The target is a peptidase S8 pro-domain domain-containing protein from Bursaphelenchus.

Target sequence, possibly one domain of the protein: MADQVTLKLKEADDNKAKEVAELYGFEVKGESFMESHYFLHYSNPSLTVEQKQTQLEQLNSDPFVHWAKSTSPKSV

Starting nanobody, numbered sequentially rather than by an antibody scheme: QVQLQESGGGLVQAGGSLRLSCAASEHRVSKLNTGWFRQAPGKEREFVAAILRTGSSTYYADSVKGRFTISRDNAKRTQYLQMSSLKPEDTAVYYCAAVDPGYSIVNRDFITYWGQGTQVTVSS

Here is the predicted structure of the unmutated complex.
């Protein structure tokens, strides 16, 4: 599981992005790279693959989140 | 070792109010995301409310929105759950919870520190 996630909120809100990220165990990296789009990292790199998948699924269920996806370029 | 201790549970009539407190043994809890879960008999422990470590952002399960308010006093190392408009379905053991950094506070399986629980019983 890659350590980077791309987040799209339903509405642009930099503070909401930080709050939602933290609620589910992520950290926003940098500023919004496109309207309502943010790069997130898992705040705890020691999470198992299953734990990372669970946190991503819960983030996707948040009412402010349009979608969130793993964005790893790595194949291995 | 962080220890969490709940208080304030009890018996209350439907429509009533109750305030739960959760005291922490160590100051570092003021730097963690914390919250409350509850467990009714025969059910799994479920998320109720969370307050982020900054103290300004709160989240609630849909079943309690508008009725419950979470808050925190970092100087006293205590968080609170104010419960209003209580219903019989709110009857449960309520648990204070905290997570180490980077874990989701809304997932019971990721909680690092649990309190021992306090019973809330709402009668008709």
């Amino acid at each position: 599981m890659a350590d980077q996630v791309t987040l799209k909120l339903k509405e642009a809100d930099d503070n909401k992005a930080k709050e939602v990220a933290e609620l589910y165990g992520f950290e926003v990296k940098g500023e919004s790279f496109m309207e309502s789009h943010y790069f997130l990292h898992y705040s705890n790199p020691s999470l198992t693959v299953e734990q990372k998948q669970t946190q991503l699924e819960q983030l996707n269920s948040d009412p402010f989140v349009h979608w969130a996806k793993s964005t790893s370029p790595k194949s291995v | 070792q962080v220890q969490l201790q709940e208080s304030g549970g009890g018996l209350v009539q439907a429509g009533g109010s109750l305030r739960l407190s959760c005291a922490a043994s160590e100051h570092r809890v003021s730097k963690l995301n914390t919250g409350w879960f509850r467990q009714a008999p025969g059910k799994e422990r479920e998320f109720v409310a969370a307050i982020l470590r900054t103290g300004s952002s709160t989240y609630y399960a849909d079943s309690v929105k508008g009725r419950f308010t979470i808050s925190r006093d970092n100087a006293k190392r205590t968080q609170y759950l104010q419960m209003s408009s209580l219903k019989p379905e709110d009857t449960a053991v309520y648990y204070c919870a905290a997570v180490d950094p980077g874990y989701s506070i809304v997932n019971r399986d990721f909680i690092t520190y649990w309190g021992q629980g306090t019973q809330v019983t709402v009668s008709s």

Every structure and every effect on binding described here is predicted by computation, not measured.

## Variant 1: Y59L+P101L

We begin with the binder's Y59, in CDR2, which rests against target L23, and its P101, in CDR3, which only grazes target N44. Turning both into leucine is predicted to be neutral, so the starting design remains our reference, the best so far. L59 finds target Y24, and L101 just reaches target E22. One hydrophobic contact seems to replace another.

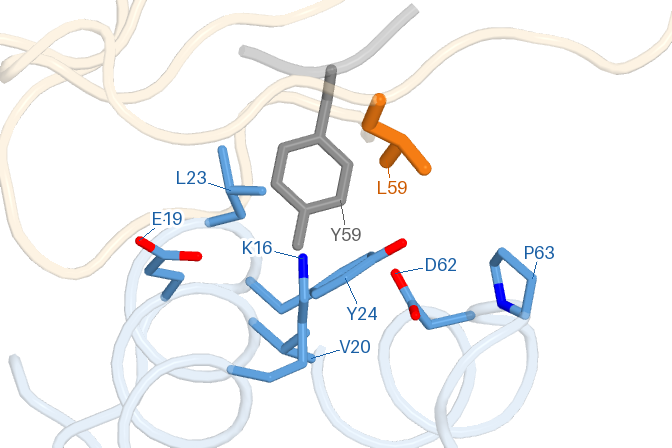
Y59L near target L23 and Y24, with the old side chain in gray, the new one in orange and target residues in blue. Only one of the repeated predictions is pictured each time, with dashes for its possible hydrogen bonds; some don't hold up in repeat predictions, and the text doesn't count them.

## Variant 2: S57Y

The binder's S57, in CDR2, touches target E19 and hydrogen-bonds to it. With tyrosine here, the design outperforms the reference in silico and takes its place. The ring lies against target K16, V20, L23, D62 and F64, and a hydrogen bond forms to D62. Meanwhile, binder S56 takes over the bond to E19. Tyrosine probably suits this spot because it covers a greasy patch beyond serine's reach while offering a hydroxyl to the polar rim.

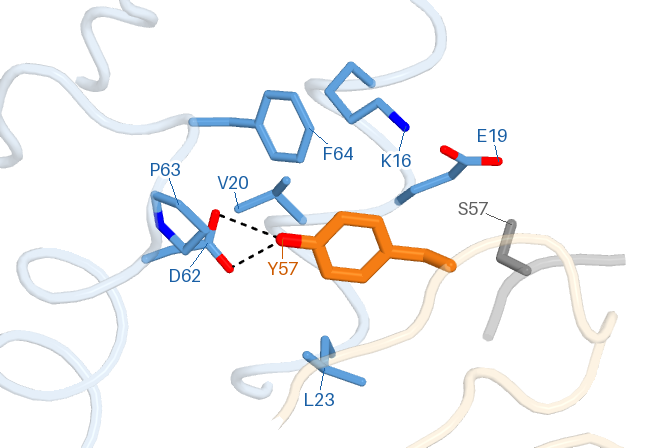
S57Y among target K16, V20, L23, D62 and F64.

## Variant 3: S56N+Y103R+S104P+F110Y

Binder S56 bonds to target E19. In CDR3, Y103 meets target N44 and L47, S104 touches target Y24 and bonds to Q55 and Q58, and F110 lies against target Q51 and Q55. Replacing all four is expected to hurt badly, and no reliable complex emerges. Proline has neither serine's hydroxyl nor a backbone NH, so it may disrupt the bonds at 104, but we cannot single it out.

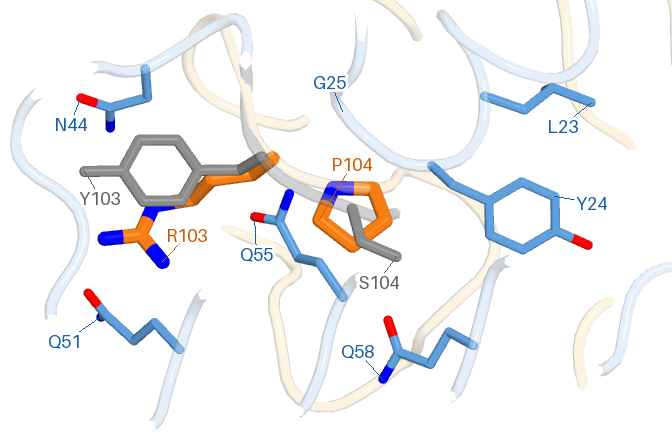
S104P and Y103R near target Y24, N44, Q55 and Q58.

## Variant 4: A50I+N107S

These binder residues sit at the margins: A50 in CDR2 brushes target L23, and N107 in CDR3 brushes target T54 and Q58. The variant underperforms in silico, and its placement on the target is uncertain. Such faint contacts don't explain the loss, though isoleucine might crowd the space that alanine occupies.

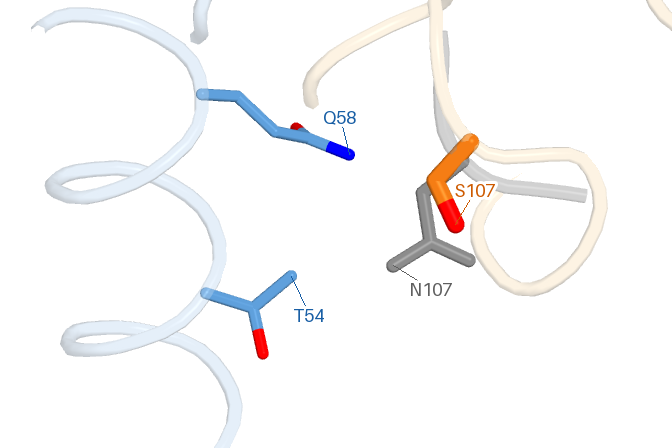
N107S beside target T54 and Q58.

## Variant 5: L52K+S56Y+G102H+F110Q

In the binder, L52 of CDR2 leans on target E19, E22 and L23, while S56 bonds to E19. G102 of CDR3 skims target G25, S43, N44 and Q55, and F110 meets Q51 and Q55. The combination is predicted to be strongly deleterious, with no trustworthy binding mode. Lysine might seem a good match for the glutamates, but any benefit could be swamped by the lost hydrophobic contacts or the added bulk.

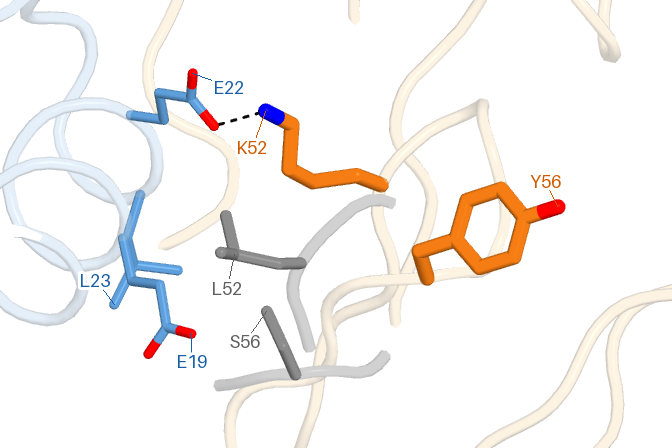
L52K and S56Y facing target E19, E22 and L23.

## Variant 6: S56Q+Y103F

Here we alter two of the binder's hydrogen-bonding residues: S56, paired with target E19, and Y103, which bonds to target N44 and touches L47. The change is expected to hurt. Q56 finds no lasting partner, F103 keeps only L47, and binder Y57 loses its bond to target D62. The missing polar contacts are a plausible cause, though the two substitutions cannot be separated.

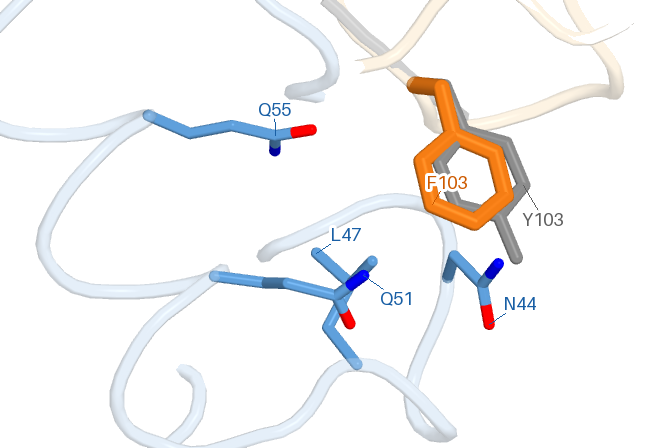
Y103F near target N44 and L47.

## Variant 7: N33Y+I51L

Binder N33, in CDR1, hydrogen-bonds to the backbone of target E22, while I51, in CDR2, hardly reaches target L23. In silico, this pair underperforms by a wide margin and leaves the docking unresolved. Tyrosine may be too large to sit so near the target helix, or leucine may disturb the base of CDR2.

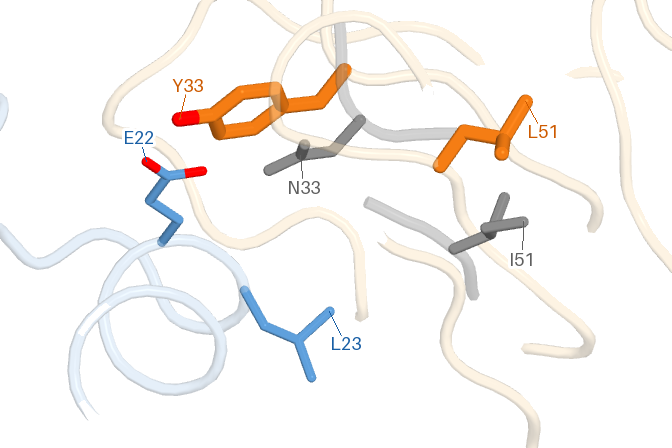
N33Y and I51L near target E22 and L23.

## Variant 8: N107D

The binder's N107 makes only glancing contact with target T54 and Q58. Aspartate, similar in shape but negatively charged, is predicted to be neutral and is not adopted. D107 does settle against Q58 and form a hydrogen bond. Perhaps that bond merely repays the cost of drawing a charged group away from water.

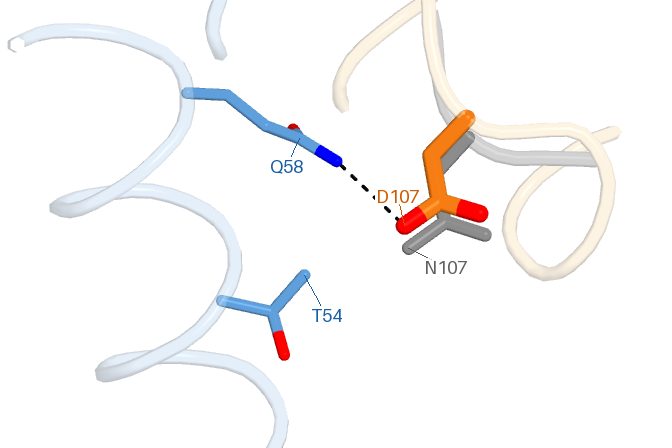
N107D beside target T54 and Q58.

## Variant 9: Y57S+S104T

Binder Y57, which covers the patch around target V20, L23 and F64, goes back to serine. Binder S104, which touches target Y24 and bonds to Q55 and Q58, gains a methyl group. The result is predicted to be highly beneficial, and it becomes the reference.

S57 returns to target E19. T104 keeps Y24 and the backbone bond to Q55, but now bonds to the backbone of target L23 instead of Q58. Notice that this variant differs from the starting design only by S104T, so threonine accounts for the predicted gain over the start. Its branched side chain probably fits more snugly and steadies CDR3.

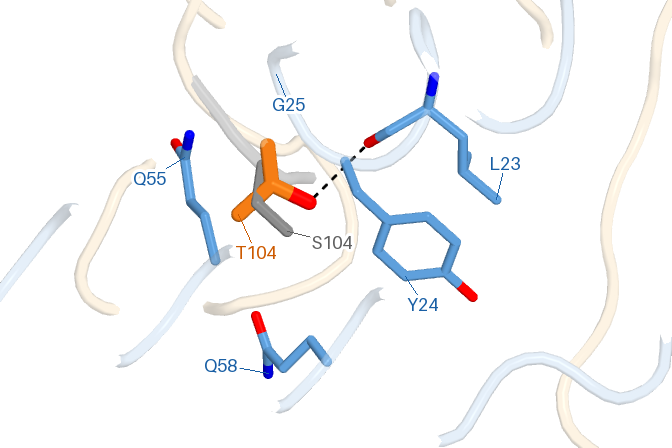
S104T among target L23, Y24, Q55 and Q58.

## Variant 10: Y59F+F110V

The binder's Y59 touches target L23, and its F110 spans Q51, T54 and Q55 on a target helix. Trimming both is expected to hurt a great deal. F59 keeps L23, but V110 scarcely reaches Q51, and binder T104 loses its backbone bond to Q55. The contacts point toward the missing ring at 110, although Y59F may contribute.

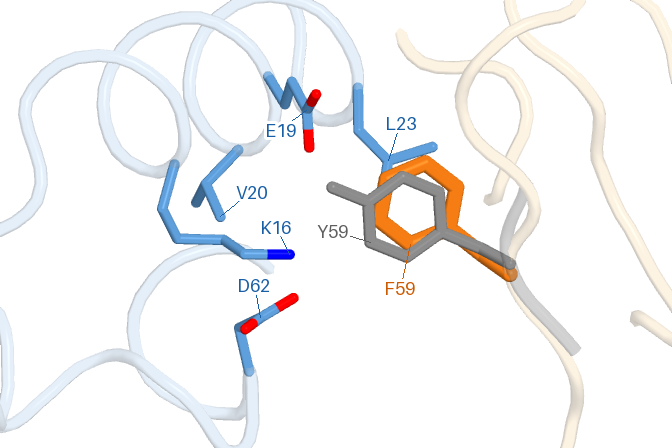
Y59F near target V20 and L23.

## Variant 11: Y103Q

In this reference, binder Y103 lies against target N44 and L47. Glutamine in its place underperforms severely in silico. Q103 only skims target G25, N44 and Q55, and binder P101 loses a backbone bond to N44. This single substitution suggests that the site needs a broad ring against L47, which a flexible amide cannot supply.

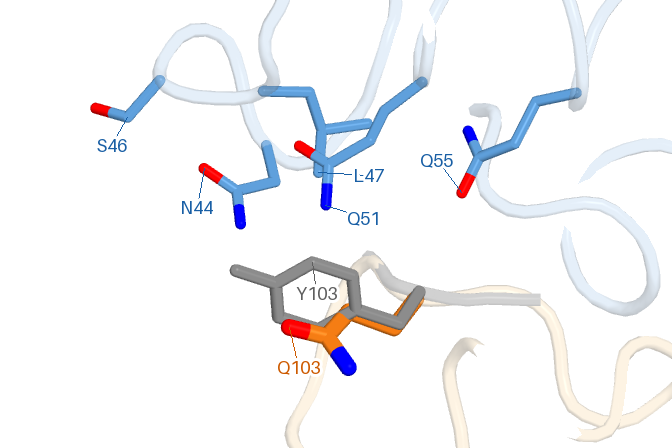
Y103Q near target N44, L47 and Q55.

## Variant 12: L52P+P101Y+G102Y+F110R

Binder L52 contacts target E19, E22 and L23, and the backbone of P101 bonds to target N44. G102 passes lightly by the target loop around S43, and F110 covers target Q51, T54 and Q55. The prediction is strongly deleterious, and the binder cannot be placed with confidence. Moving prolines and removing a glycine could reshape both loops, quite apart from the loss of F110.

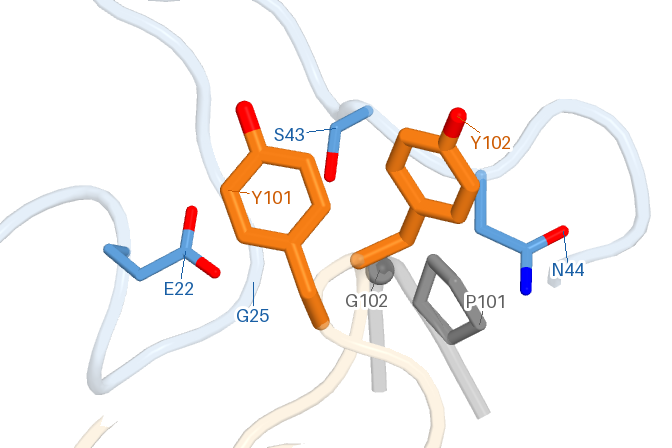
G102Y and P101Y, laid onto the reference's pose, near target E22, G25, S43 and N44.

## Variant 13: R53Y+G102Q+V106N+F110S

The binder's R53, in CDR2, forms a salt bridge with target E22, and V106, in CDR3, nestles against target L23 and Y24. G102 and F110 sit as we just saw. This set is expected to hurt greatly, and it yields no dependable structure of the complex. Losing a charge pair while making two hydrophobic residues polar offers several possible causes.

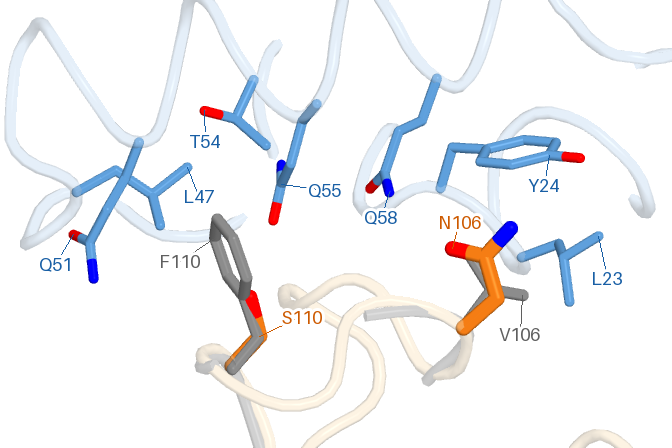
V106N and F110S, laid onto the reference's pose, near target L23, Y24, Q51, T54 and Q55.

## Variant 14: L52H+S56G+S57Y+N107D

Binder L52 touches target E19, E22 and L23, S56 has no stable partner, S57 bonds to E19, and N107 rests against target Q58. Together, the substitutions are predicted to be beneficial, giving us a new reference.

H52 hydrogen-bonds to E22, G56 grazes E19, and D107 bonds to Q58. Y57 regains the patch around target V20, L23 and F64, bonds to D62, and reaches E19 through its backbone. Since S57Y helps alone in variant 2 while N107D is neutral in variant 8, tyrosine is a likely contributor, but this variant cannot divide the credit.

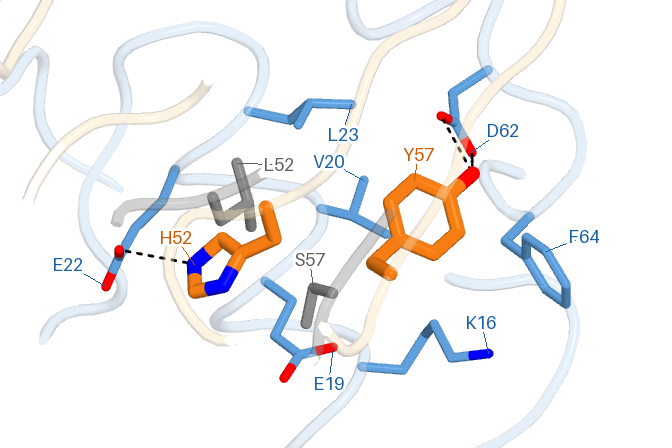
S57Y and L52H near target E19, V20, E22, L23, D62 and F64.

## Variant 15: G102N+F110Y

Binder G102 lies loosely alongside target residues including S43 and N44, and F110 still covers target Q51, T54 and Q55. Enlarging both makes the design underperform markedly in silico. N102 meets S43, while Y110 touches target L47 and bonds to Q51 but leaves T54 and Q55. Binder T104 also loses its backbone bond to Q55. The new contacts seem to come at the expense of how CDR3 sits, and either substitution could be responsible.

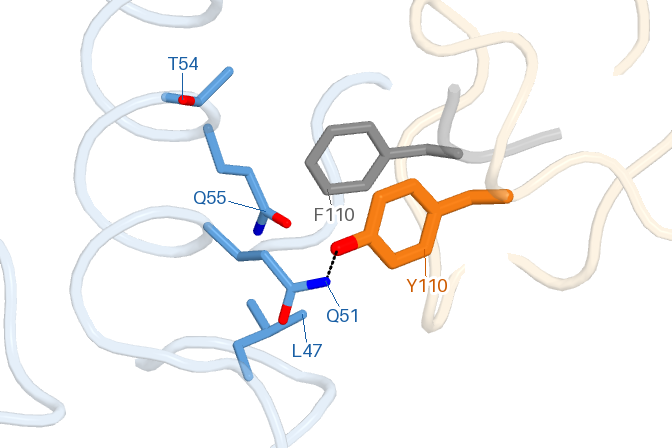
F110Y near target L47, Q51, T54 and Q55.

## Variant 16: N33S+T104P+I105L+V106W

Binder N33 bonds to the backbone of target E22, and T104 bonds to target Q55 and Q58. Further along CDR3, I105 pairs backbone to backbone with target L23, and V106 touches target Y24 and Q58. The variant is predicted to be severely deleterious, with no credible docking. Proline and a bulky tryptophan may distort this closely fitted stretch, though nothing isolates them.

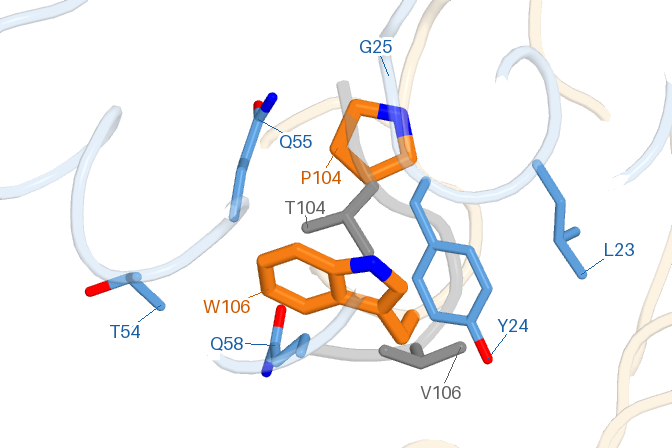
T104P and V106W near target L23, Y24, Q55 and Q58.

## Variant 17: F110I

Binder F110, lying across target Q51, T54 and Q55, now changes on its own. Isoleucine is expected to hurt substantially. I110 only brushes Q51, and the binder loses both the T104 backbone bond to Q55 and the D107 bond to Q58. Hydrophobicity alone appears insufficient: the flat, far-reaching ring probably supports the neighboring part of CDR3.

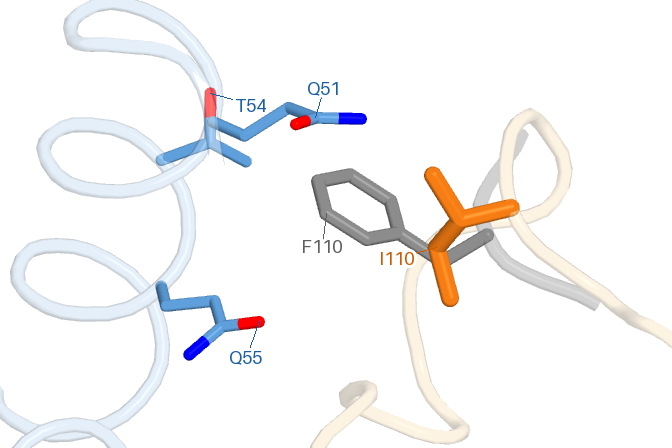
F110I beside target Q51, T54 and Q55.

## What this target wants

The best design overall is variant 14, carrying L52H+S56G+S57Y+S104T+N107D. It far outperforms the start in silico, and its interface is predicted with confidence.

Final sequence: QVQLQESGGGLVQAGGSLRLSCAASEHRVSKLNTGWFRQAPGKEREFVAAIHRTGGYTYYADSVKGRFTISRDNAKRTQYLQMSSLKPEDTAVYYCAAVDPGYTIVDRDFITYWGQGTQVTVSS

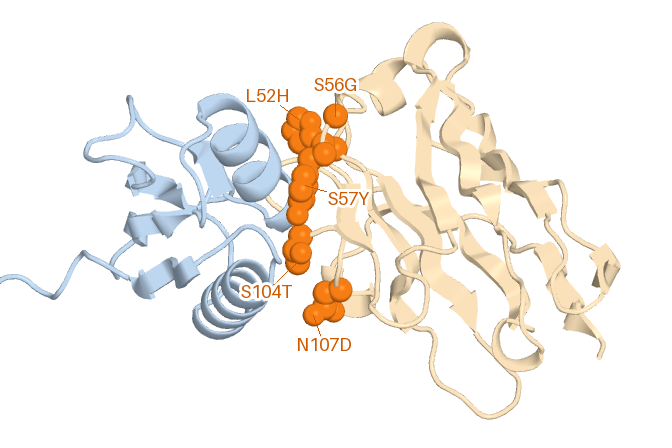
The final complex, with the target in pale blue, the binder in pale orange and side chains that differ from the start as orange spheres.

The predictions favor a binder that grips the target helix around E19 to Y24 while CDR3 also holds the helix bearing Q51 to Q58. Single substitutions give the firmest guidance. Binder position 104 prefers threonine to serine beside target Y24 and Q55. Position 110 wants phenylalanine across target Q51, T54 and Q55, and 103 wants tyrosine by target N44 and L47. At 57, tyrosine is favored for covering target V20, L23 and F64 and bonding to D62.

Other features rest on modelled contacts and combined substitutions. Binder N33, H52 and R53 offer hydrogen bonds or positive charge to target E22, and T54 bonds to target E19. The hydrophobic I105 and V106 meet target L23 and Y24, with I105 also making a backbone bond. Position 107 accepts asparagine or aspartate near target Q58.

The predictions argue against giving up the rings at binder 103 and 110. They also caution against proline at 104 and anything larger than glycine at 102, though those appear only alongside other changes. An extra modelled hydrogen bond is no guarantee of improvement, especially if CDR3 loses its existing contacts to make it.